Researcher: The binder covers a mostly helical surface of a DUF6848 domain-containing protein from Deinococcus, along with neighbouring loops.

The target is: MPEYSPEREDTQLSNQSRASFGGAHASIDGGNQPQTPSKPASAAPTTFAGVSKAKVTEWRSEYGDDRVKLLSVPIGSERQQFIVRGPSKGEYDRYLSEVAKSDRNFDRVNVATRNLFASCLLAPDIDTIRAIWERYPALTNTMTEPVMTMAGTDLEVREETF

The starting minibinder, 94 residues long, is: PSEEERERIIRELIEVVESFVKRGRPSENQEDYARILDLGEELVREYGVDLSDIREIFREVYKKHGGSKSDAAQLFNRLHAFIQARELEEEEEQ

Predicted complex (target, then binder):
């Protein structure tokens, strides 16, 4: 068996931090004992982006099953979860007004796109997502695309018979 | 509208999108971006080119030059929104 140290090529130690501190205590043992009398025993996660399954079901009922998306993006060795909904007509119309005012300026359209995303983000808090964008600017396009798809930008009209 | 002129505009659109992708810094390439919007609008509104065909053009150019599908989709979504916004402005001027 090789005695060489484990490889460290994975950049999990770079600028990434652990996923949000969800339910688990900090494991810093400074002589303190947590007062939590129970620990989850092999329980499957019951939340997505900090949101219960019951709440997700409620959102799907409110907005439509195909208009709530549970998504994730890689941040180092972990994945950041987020939940978005499709935009309302009013939200999309405001986005179009901002595009019209952008005067063909790529950066102003970027702002309009991020504003639309922020309006459609159900979880986590938008500041969490903006912090990710500061560190990984290319993820802005990746993360906003599902909202645009739910707005119907790639749908085709088909005439049907009945 | 001329079939030859339509094909010329399509070739020009492909060339500008290639330039835009290769630079990799959209904020520093506003001229190519504005040109893409103008050419795409002309193809759709004056030559009847289907938006799905333009979407495929963007996808293939990005793929050819190592660009992401997400970036190709974003460029298309901006063209589509630009066209929608221009159509709304024209209707309000009636």
């Amino acid at each position: 068996m090789p005695e060489y140290s484990p490889e460290r090529e994975d950049t999990q130690l770079s600028n990434q931090s652990r996923a949000s501190f969800g339910g688990a205590h900090a494991s810093i043992d400074g002589g303190n004992q947590p007062q939590t009398p129970s620990k989850p025993a092999s329980a499957a996660p019951t939340t997505f982006a900090g949101v219960s399954k019951a709440k997700v079901t409620e959102w799907r009922s409110e907005y439509g099953d195909d208009r709530v998306k549970l998504l994730s993006v890689p941040i180092g060795s972990e994945r950041q979860q987020f939940i978005v909904r499709g935009p309302s007509k009013g939200e999309y119309d405001r986005y179009l007004s901002e595009v019209a005012k952008s005067d063909r300026n790529f950066d102003r359209v970027n702002v309009a796109t991020r504003n639309l995303f922020a309006s459609c983000l159900l979880a986590p808090d938008i500041d969490t997502i903006r912090a990710i964008w500061e560190r990984y600017p290319a993820l802005t396009n990746t993360m906003t695309e599902p909202v645009m798809t739910m707005a119907g930008t790639d749908l085709e009209v088909r005439e049907e018979t009945f | 509208p001329s079939e030859e002129e339509r094909e010329r505009i399509i070739r020009e659109l492909i060339e500008v999108v290639e330039s835009f992708v290769k630079r990799g810094r959209p904020s520093e390439n506003q001229e190519d971006y504005a040109r893409i919007l103008d050419l795409g609008e002309e193809l759709v509104r004056e030559y009847g080119v289907d938006l799905s065909d333009i979407r495929e053009i963007f996808r293939e150019v990005y793929k050819k030059h190592g660009g992401s599908k997400s970036d190709a989709a974003q460029l298309f979504n901006r063209l589509h929104a630009f066209i929608q916004a221009r159509e709304l402005e024209e209707e309000e001027e009636q």

What lies against what?

Modeller: Binder helix 2 meets the target's R104, N105 and F106, while helix 4 runs from target N141 and E145 across to Y92 and L96. All structures and binding outcomes here are computed, not measured.

Researcher: What does the first trial, R25N/S70Q/L88R, do?

Modeller: The modelled interface improves, making this the incumbent. On helix 4, L88 has no steady partner, whereas R88 lies against target L96 and forms a salt bridge with D93. Q70 gives up serine's hydrogen bonds to the backbone of target N141 and T142, and loop position 25 makes no lasting contact either way. The charge pair plausibly helps, but no replacement is isolated.

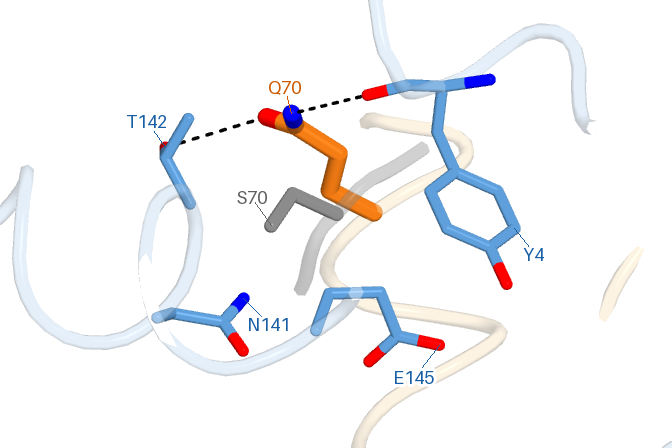
S70Q near target N141, T142 and E145, with the old side chain gray, the new one orange and target residues blue. Throughout, dashed lines are the polar contacts of just the one model drawn; the text counts only contacts that most of the models share.

Researcher: And F82V, on helix 4?

Modeller: The modelled interface holds level, so F82 stays. Its ring rests on target R104, while valine only grazes R104 and V99. Binder E41 gains a salt bridge to R104, which may compensate.

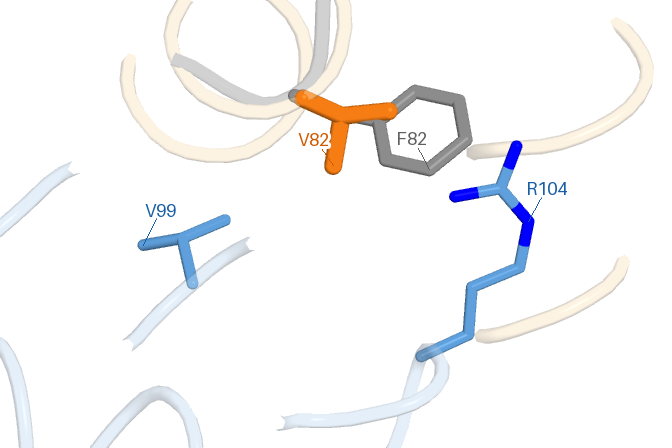
F82V beside target V99 and R104.

Researcher: How does Y33L/A34E/R78H fare?

Modeller: The modelled interface deteriorates sharply, leaving no reliable pose. In the incumbent, Y33 covers target R104, N105 and F106, A34 touches R104, and R78 hydrogen bonds to N110 and the F106 backbone. This trial cannot apportion the blame.

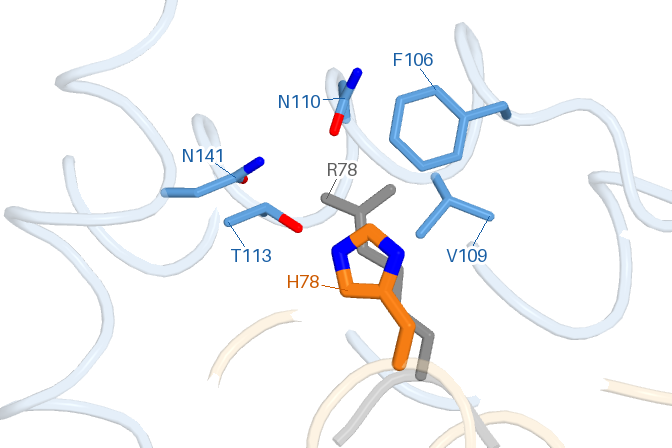
R78H near target F106, V109 and N110.

Researcher: What about D38N/F76A/A81L?

Modeller: There is a large deterioration in the modelled interface, with no dependable placement. Asparagine lacks the charge behind D38's salt bridge to target R104. Leucine may crowd the spot where A81 fits against target Y95 and V99, while F76 only brushes T153. The causes remain entangled.

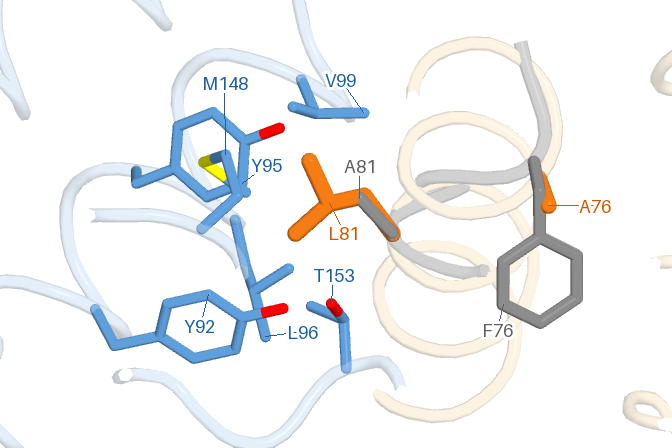
A81L and F76A laid onto the earlier pose, near target Y95, V99 and T153.

Researcher: What comes of Q70Y?

Modeller: The modelled interface is essentially unchanged, and Q70 remains. Tyrosine settles against target T142 and E145, where glutamine has no steady contact, but hydrogen bonds elsewhere are traded for others without a net gain.

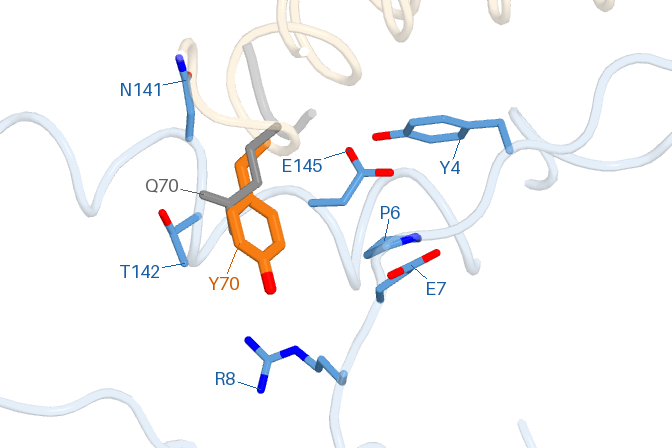
Q70Y near target N141, T142 and E145.

Researcher: And D38W, on helix 2?

Modeller: The modelled interface deteriorates severely, and no trustworthy pose emerges. A bulky neutral ring replaces the carboxylate paired with target R104, so lost charge, crowding or both could be responsible.

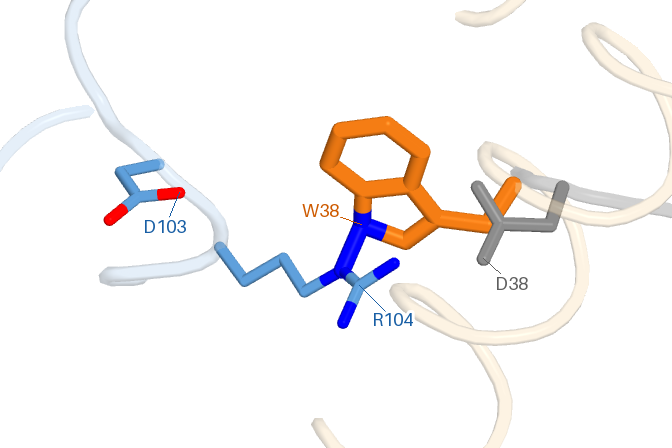
D38W beside target D103 and R104.

Researcher: What does Y33L do alone?

Modeller: It makes the modelled interface deteriorate greatly, with the binder's placement uncertain. Leucine probably cannot match tyrosine's broad face across target R104, N105 and F106. This replacement could by itself account for the third trial's result.

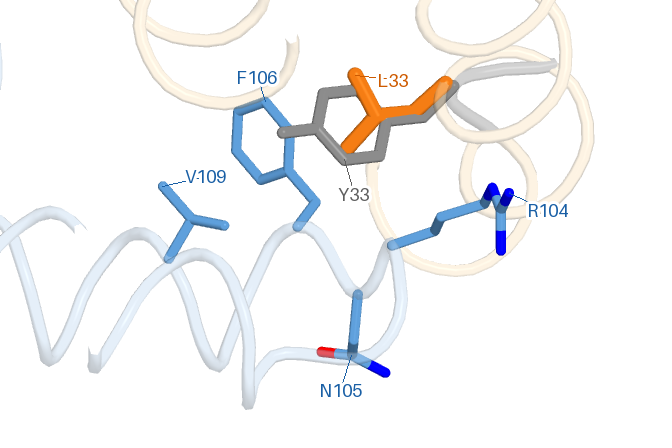
Y33L laid onto the earlier pose, beside target R104, N105 and F106.

Researcher: How about L37D?

Modeller: Again the modelled interface deteriorates steeply, without a credible pose. L37 on helix 2 lies against target R104. An acid might seem a natural partner, but arginine also has a hydrocarbon stem, which leucine probably suits better.

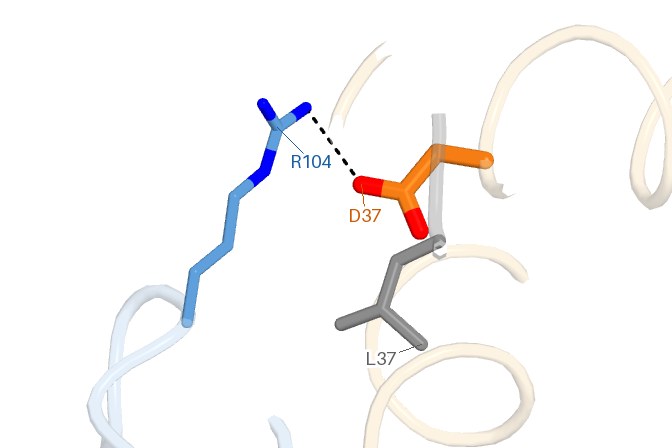
L37D beside target R104.

Researcher: What happens with D71T, on helix 4?

Modeller: The modelled interface deteriorates. D71 hydrogen bonds to target N141, whereas threonine bonds to E145 and the binder shifts. Despite some new contacts, binder S27 loses its bond to target D107 and R55 its salt bridge to E156. Aspartate may help hold the alignment.

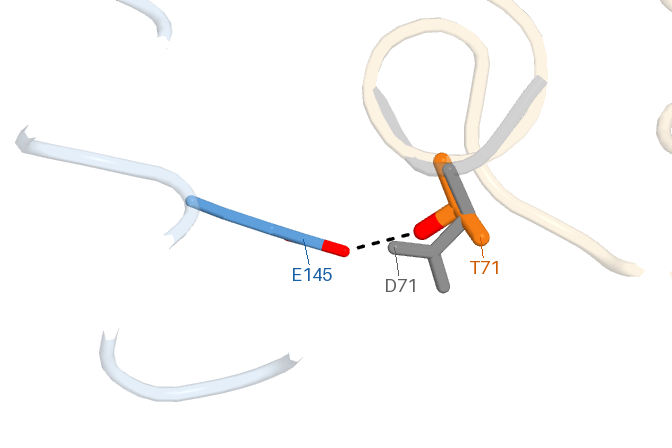
D71T near target E145, with the old binder laid onto the new pose.

Researcher: And A73K?

Modeller: This improves the modelled interface and is carried forward. Alanine on helix 4 scarcely reaches target E145. Lysine lies along it, forms salt bridges with E145 and D154, and hydrogen bonds to T149. A long, positive side chain appears well matched to this acidic patch.

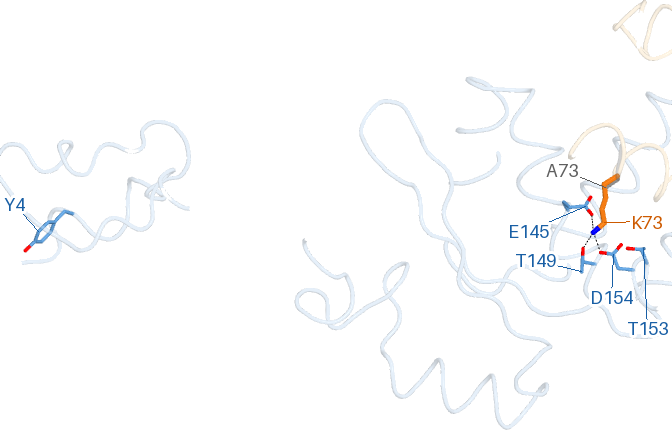
A73K among target E145, T149, T153 and D154.

Researcher: What does Q74R do next door?

Modeller: The modelled interface deteriorates, so Q74 stays. Arginine still touches target N141 but loses glutamine's hydrogen bond to it, and binder R78 loses its bond to the F106 backbone. The shorter, neutral amide seems to fit better.

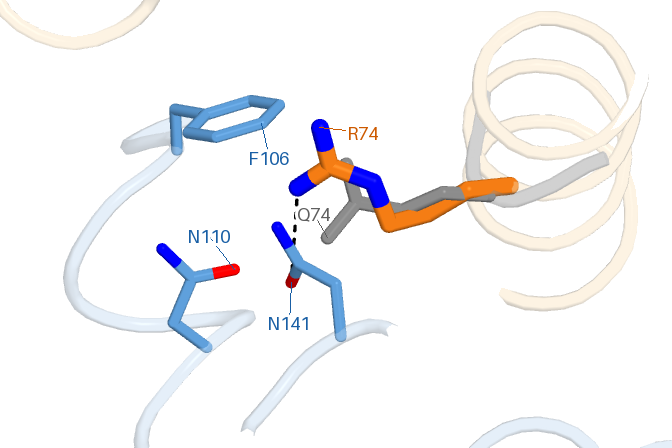
Q74R near target F106, N110 and N141.

Researcher: How does P26F/Y33W/H80S turn out?

Modeller: The modelled interface suffers a large deterioration. In the binder's loop, F26 keeps proline's contact with target F106 and adds N141. W33 retains F106 but leaves R104 and N105, and S80 loses histidine's faint touch on T153. Binder S27 and Q30 also release target D107. Poorer coverage of this region may matter, though no replacement is isolated.

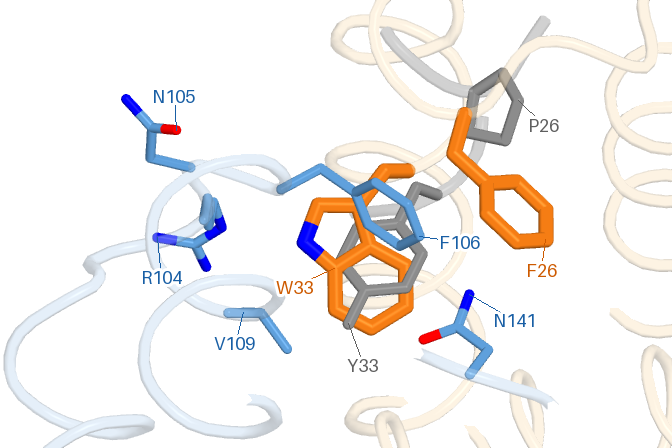
Y33W and P26F near target R104, N105, F106 and N141.

Researcher: And R78H by itself?

Modeller: The modelled interface improves, giving a new incumbent. Histidine keeps arginine's packing against target F106 and V109 and its hydrogen bond to N110, although the F106 backbone bond goes. Binder Q74 switches its bond from N141 to N110, and K73 gains one to T153. The compact ring may let its neighbours settle better. A useful replacement can thus hide in a losing combination, as in the third trial.

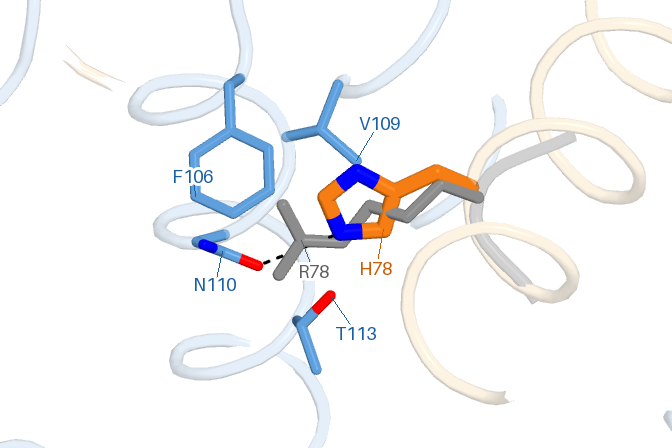
R78H beside target F106, V109 and N110.

Researcher: What about F76Q/F82M/A85S, all on helix 4?

Modeller: The modelled interface stays about the same, and the incumbent stands. Q76 drops a marginal contact with target T153, methionine takes over the packing on R104, and S85 keeps alanine's contacts with L96 and A100 but not V99. Together, these changes appear tolerated.

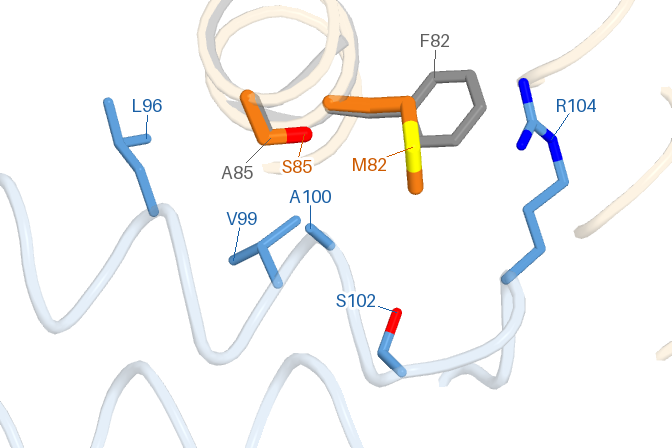
A85S and F82M near target L96, V99, A100 and R104.

Researcher: And D38K/H78Q/A85N?

Modeller: The modelled interface deteriorates heavily. K38 replaces the salt bridge to target R104 with a like charge that hardly touches it. Q78 keeps V109 and N110 but loses F106, and N85 loses V99. Charge reversal is a reasonable suspect, but its share is unknown.

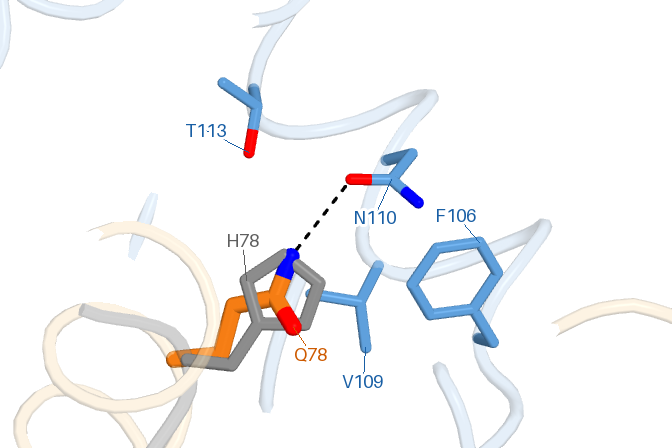
H78Q near target F106, V109 and N110.

Researcher: Which design is best overall?

Modeller: The one carrying R25N/S70Q/A73K/R78H/L88R. Its predicted interface is confident and far better than the starting one.

Its sequence is: PSEEERERIIRELIEVVESFVKRGNPSENQEDYARILDLGEELVREYGVDLSDIREIFREVYKKHGGSKQDAKQLFNHLHAFIQAREREEEEEQ

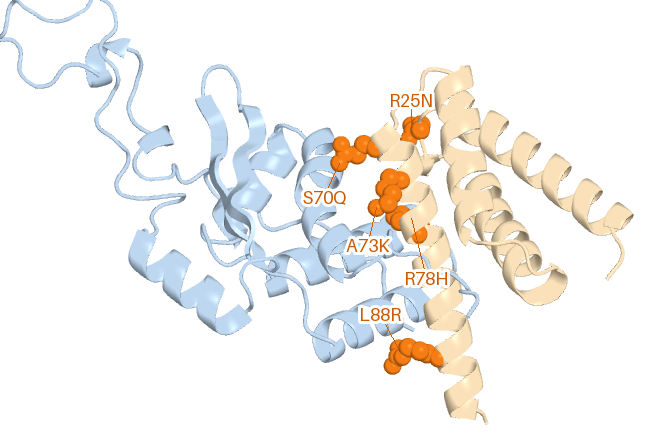
The final complex, with the target pale blue, the binder pale orange and side chains that differ from the start as orange spheres.

Researcher: So what does this target want from a binder?

Modeller: The predictions favor surrounding target R104 through F106 with tyrosine at binder position 33, leucine at 37 and aspartate at 38. On helix 4, they favor lysine at 73 for target E145 and D154, histidine at 78 for F106, V109 and N110, and the hydrogen-bonding D71 and Q74 near N141. Small A81 and A85 sit against the target's hydrophobic patch around V99, with R88 near D93, though none is varied alone. Positions 70 and 82 allow more freedom. The predictions argue against shrinking Y33 to leucine, putting an acid at 37, trading D38 for a bulky neutral residue, or introducing threonine at 71 or arginine at 74.